# Mutating a minibinder against a DUF1540 protein

The starting design was a helical minibinder of 93 residues, set against a loop-rich face of a DUF1540 domain-containing protein. No experiment stands behind the structures or binding outcomes described here; all are computed predictions.

Target sequence: MPKLNCCANNCTHNSENYCCRNQIDVGGENATHSGGTCCESFQESDGSFTNSIQSPNTNLSIACNATNCIHNSNCQCDAESVSVSGVSACTSEQTECSSFYAR

Starting binder sequence: SNPADEILLEAIKLIRIFLKKAKKIPEEIRRELERRIEELERKVRRGEGISREDALELRIEARMASREAVKAGLLPPGIRRIFELIKEFIERQ

The binder's third helix supplied most of the interface. Its R52 formed a salt bridge with target E29, while L56, I60 and M64 lay along the target stretch from E29 to G36. Binder R63 and R67 hydrogen-bonded to the target backbone and paired with target E93 and E96, respectively, and binder S66 and V70 met target Q94. From the fourth helix, R80 reached target E44, C90 and T91, and F83 rested against target E93.

## 1. L75Q

The L75Q mutation was predicted to leave the binder better able to bind the target. Leucine, in a binder loop, had made no lasting contact, whereas glutamine brushed target S88 and C90. An amide may suit this polar edge better, although such light contact is thin evidence. This candidate became the best design so far.

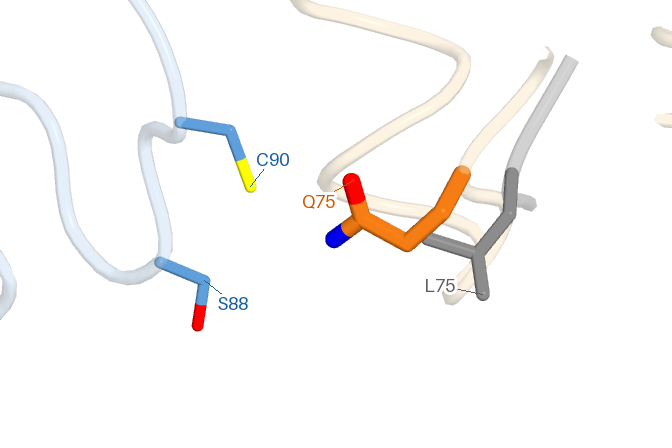
L75Q beside target S88 and C90, with the old side chain in gray, the new one in orange and target residues in blue. Each close-up shows one of several predicted models, with close polar atoms joined by dashes; the description keeps to bonds found in a majority of the models.

## 2. R59Y + Q75N

Two mutations were made together, R59Y + Q75N, and the predicted outcome was a steep decline in binding. Binder R59, on the third helix, had only grazed target E93, as Q75 had grazed target S88 and C90. The candidate could not be placed reliably on the target. Lost positive charge, a bulky ring or the shorter amide could each be responsible, and neither mutation was kept.

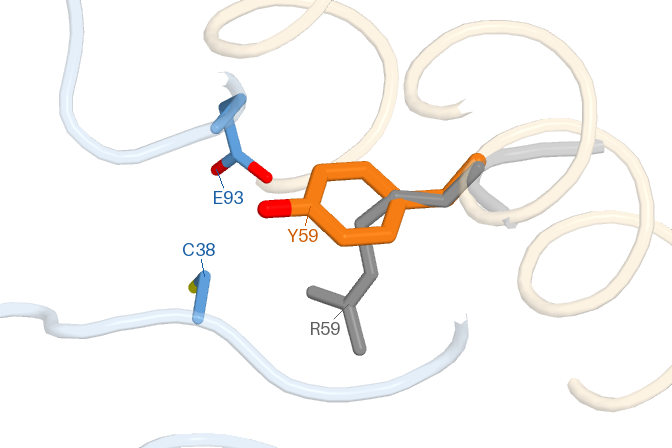
R59Y laid onto the earlier design's pose, with target C38 and E93.

## 3. S51T + V70A

Modelled with the target, S51T + V70A appeared to be a stronger binder. Binder loop position 51 made no persistent contact before or after. On the third helix, V70 had pressed against target S88 and Q94, while alanine only skimmed these and V87. Binder S66 now bonded to Q94 through its backbone instead of its side chain, and binder R80 stopped packing against target T91.

The smaller residue may have let the helix settle differently, but neither mutation was tested alone. Both were carried forward.

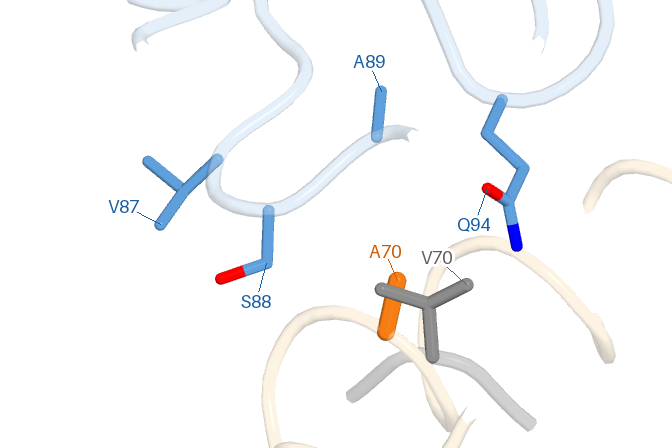
V70A with target V87, S88, A89 and Q94.

## 4. R63E

R63E was predicted to leave the binder far less able to bind. The arginine, midway along the third helix, had hydrogen-bonded to the backbone of target G36 and formed a salt bridge with target E93. With glutamate, no dependable binding arrangement emerged. Reversing the charge probably turned attraction into repulsion, besides removing a hydrogen-bond donor. R63 stayed.

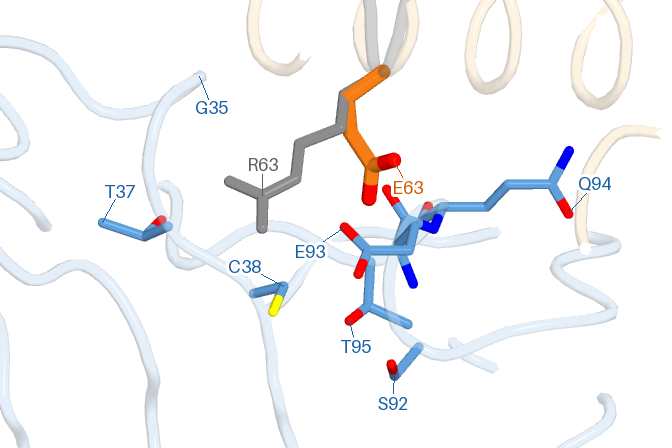
R63E superimposed on the earlier design's pose, near target G35, T37, C38 and E93.

## 5. F83N

The next change was F83N, and computed binding fell sharply. Phenylalanine on the fourth helix had lain against target E93, and the asparagine candidate had no trustworthy placement. A glutamate has hydrocarbon groups that a ring can cover, and a small polar amide presumably made a poor substitute. The mutation was dropped.

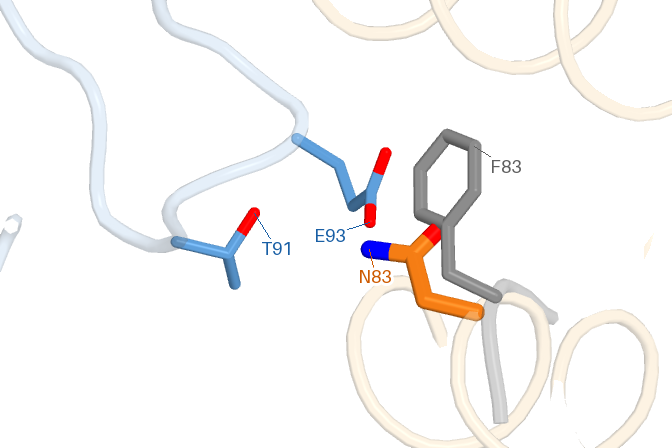
F83N with target T91 and E93.

## 6. Q75V

In the modelled complex, Q75V looked like a weaker binder. In the best design so far, this loop glutamine had become well engaged, hydrogen-bonding to target Q94 and the backbone of S88 while leaning on C90. Valine held no stable contact. Its short, nonpolar side chain cannot form those bonds, which likely explains the decline, and Q75 was retained.

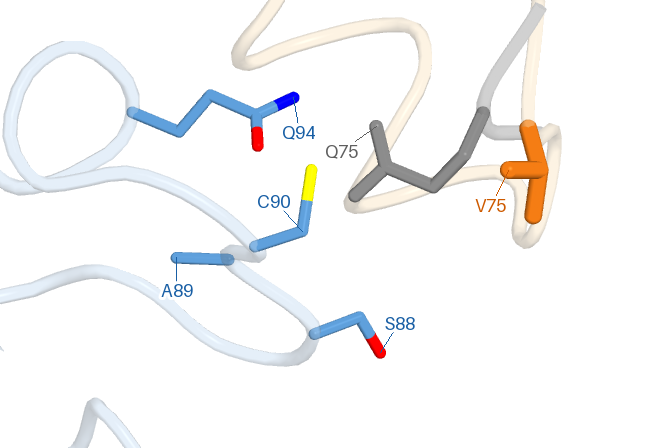
Q75V with target S88, A89, C90 and Q94.

## 7. F83Y

The F83Y candidate was expected to be much less able to bind the target. Tyrosine preserved the packing against target E93 and added contact with T91, so the contacts do not explain the loss. One possibility is that the extra hydroxyl was costly to accommodate. The binder kept F83.

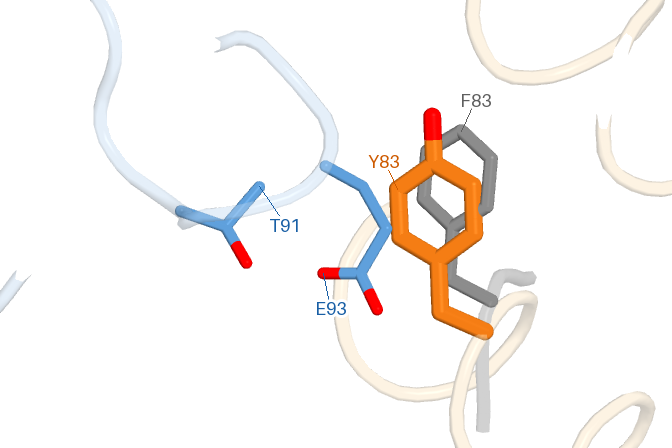
F83Y with target T91 and E93.

## 8. R67K

The binder received R67K, and the predicted result was a large improvement. Like arginine, lysine on the third helix bonded to the backbone of target G35, T37 and T95, lay against Q94 and E96, and formed a salt bridge with E96. It gave up the bond to the E93 backbone.

Farther along the helix, binder E53 gained a hydrogen bond to target N30, and binder L56 and I60 picked up packing against target E29 and N30, respectively. Lysine's compact charged tip may have fitted among the backbone carbonyls more easily, letting the whole helix seat better. This became the best design so far.

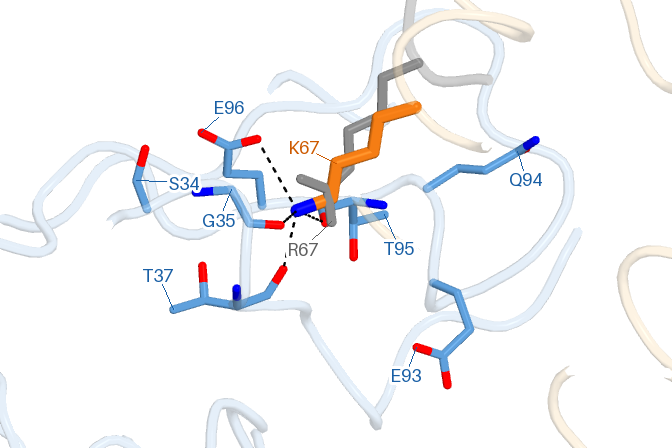
R67K among target G35, T37, E93, Q94, T95 and E96.

## 9. K67L

Modelled against the target, K67L seemed a far weaker binder. Leucine still touched target Q94 and E96, but lost the backbone hydrogen bonds and the salt bridge. Binder S66 also let go of its bonds to target Q94, and Q75 of its packing on target C90. A new salt bridge from binder K71 to E96 apparently could not compensate, so K67 remained.

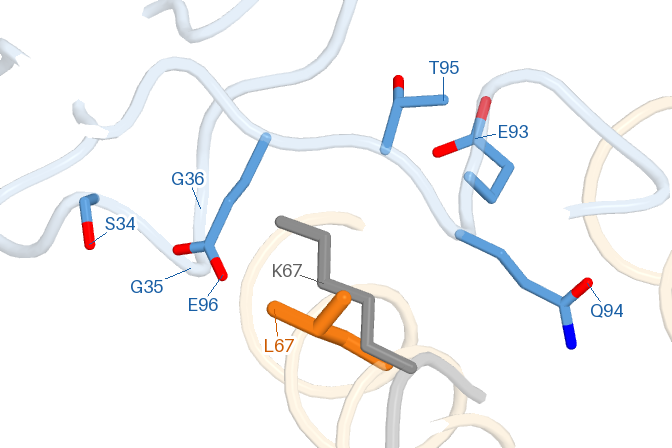
K67L among target S34 to G36 and E93 to E96.

## 10. F83I

F83I was predicted to leave the binder much less capable of binding. Isoleucine still met target E93, and binder R63 and K67 even gained packing. However, the hydrogen bonds from the binder's S66 backbone to target Q94, and from Q75 to the target's S88 backbone, disappeared. A branched side chain in place of a flat ring may have shifted the interface, suggesting that hydrophobicity alone was insufficient. The candidate was set aside.

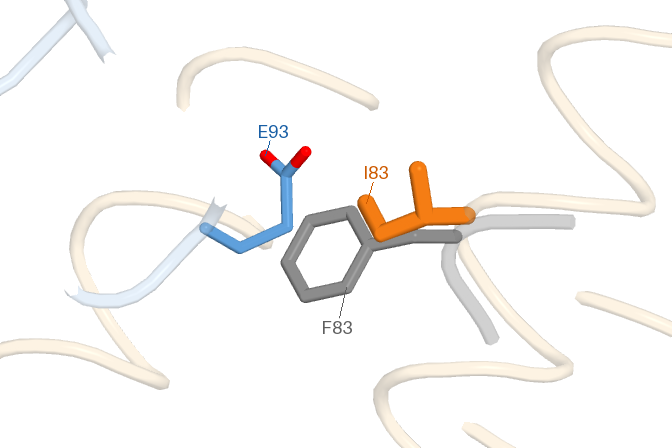
F83I next to target E93.

## 11. I90L

With I90L, the computed outcome for binding was essentially no change. Neither residue at this fourth-helix position kept contact with the target, and the two are similar in size and hydrophobicity. The best design so far kept I90.

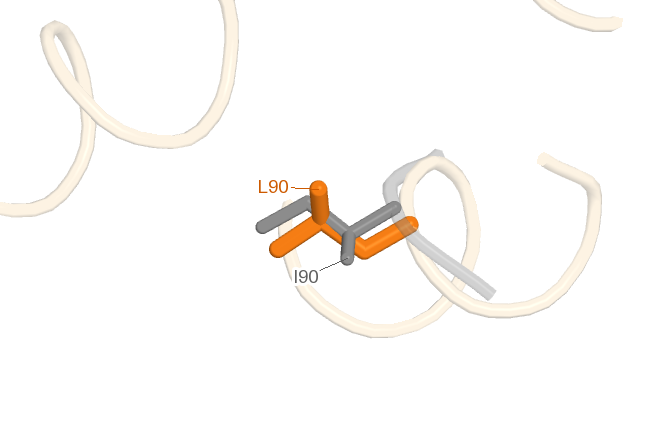
I90L, with no target residue near enough to be drawn.

## 12. E53N + K67R

The E53N + K67R candidate appeared far weaker when modelled in complex. Binder E53 had hydrogen-bonded to target N30, which asparagine merely brushed. Arginine made all of lysine's contacts and recovered the bond to the target E93 backbone, yet packing was lost between binder L56, I60 and M64 and target E29, N30 and G35, respectively.

Candidate 8 points to the returning arginine as a likely cause, though E53N may have contributed. Neither was adopted.

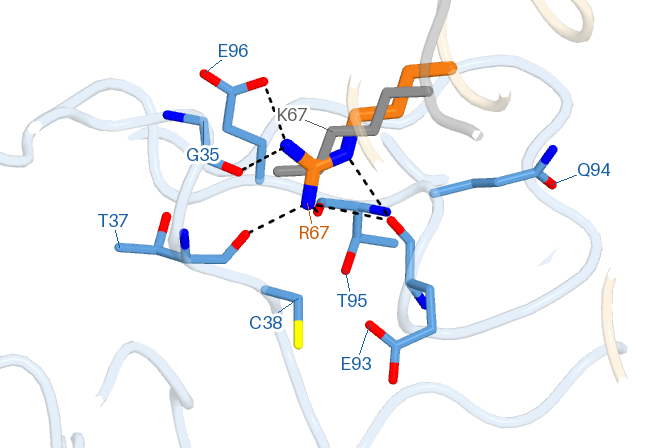
K67R among target G35, T37, C38 and E93 to E96.

## 13. E88D

E88D was predicted to leave the binder about as able to bind as before. This fourth-helix position had no sustained target contact with either acid, so shortening the side chain while keeping its charge probably disturbed little. E88 was left in place.

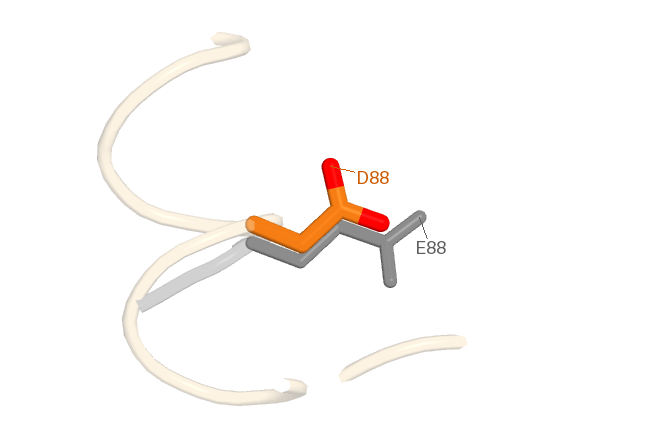
E88D, with no target residue close enough to appear.

## 14. K67E

Another candidate carried K67E, and predicted binding dropped steeply. Lysine had tied the backbone of target G35, T37 and T95 to the binder and paired with E96, whereas glutamate yielded no convincing complex. A carboxylate cannot donate those hydrogen bonds and would likely be repelled by E96. It was not carried forward.

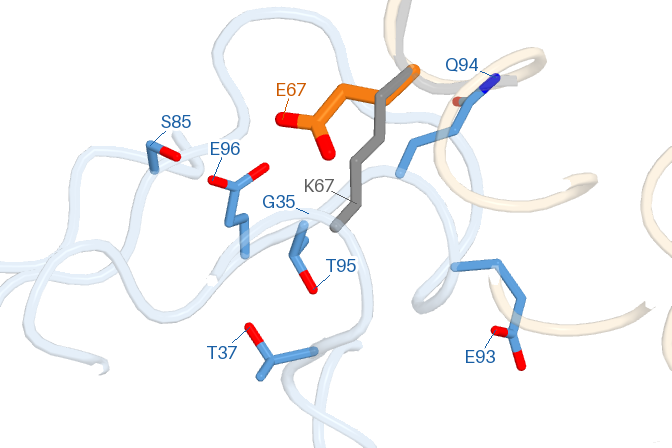
K67E overlaid on the earlier design's pose, near target G35, T37, T95 and E96.

## 15. L56V

In its modelled complex, L56V seemed no different as a binder. Leucine on the third helix had rested on target E29. Valine touched both E29 and N30, and binder R59 gained a salt bridge to E29. The added contacts brought no evident benefit, suggesting that either aliphatic residue would serve, and L56 stayed.

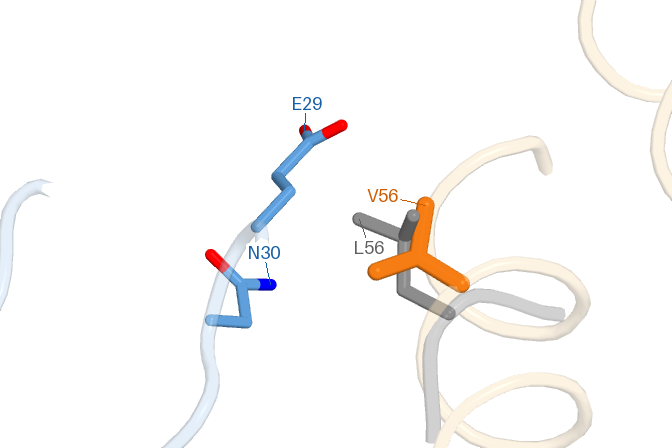
L56V with target E29 and N30.

## 16. K67M

The K67M mutation was expected to leave the binder far less able to bind. Methionine lay against target Q94, T95 and E96 without lysine's hydrogen bonds or salt bridge. The E53, L56 and I60 contacts that had arrived with R67K vanished, though binder R80 regained target T91. Methionine roughly matches lysine's shape, so the missing charged tip was the probable cause. The mutation was discarded.

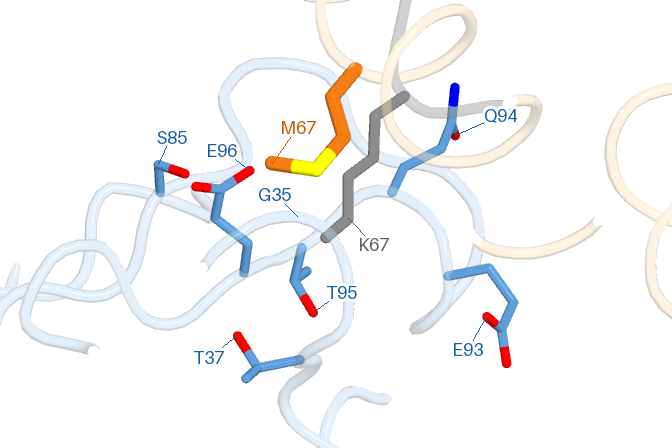
K67M near target G35, T37, Q94, T95 and E96.

## The best design and what this target wants

The best design overall was candidate 8, which carried S51T + R67K + V70A + L75Q. It was predicted to bind far better than the start, with a confidently modelled interface.

Final binder sequence: SNPADEILLEAIKLIRIFLKKAKKIPEEIRRELERRIEELERKVRRGEGITREDALELRIEARMASKEAAKAGLQPPGIRRIFELIKEFIERQ

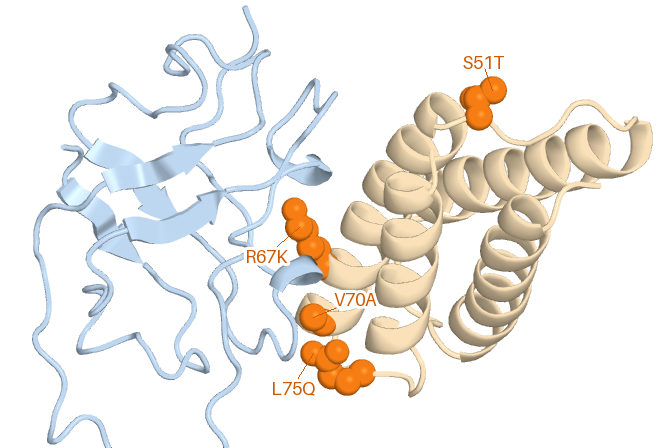
The final complex, with the target in pale blue, the binder in pale orange and side chains that differ from the start as orange spheres.

The predictions favor a helix that presents positive hydrogen-bond donors to the target's exposed backbone and to E93 and E96. Binder position 67 did best with lysine, well ahead of arginine, leucine, methionine and glutamate. Position 63 favored arginine over glutamate, the only alternative tried. Position 83 favored phenylalanine against target E93, with even tyrosine and isoleucine faring far worse.

At the edge, the models favor glutamine over leucine or valine at binder position 75, where it can bond to target S88 and Q94. Alanine at 70 is supported only in combination with threonine at 51. Conservative swaps at 56, 88 and 90 made little difference. The changes to avoid, on these predictions, are an acid at 63 or 67, a bulkier or uncharged replacement for K67, and loss of the plain aromatic ring at 83.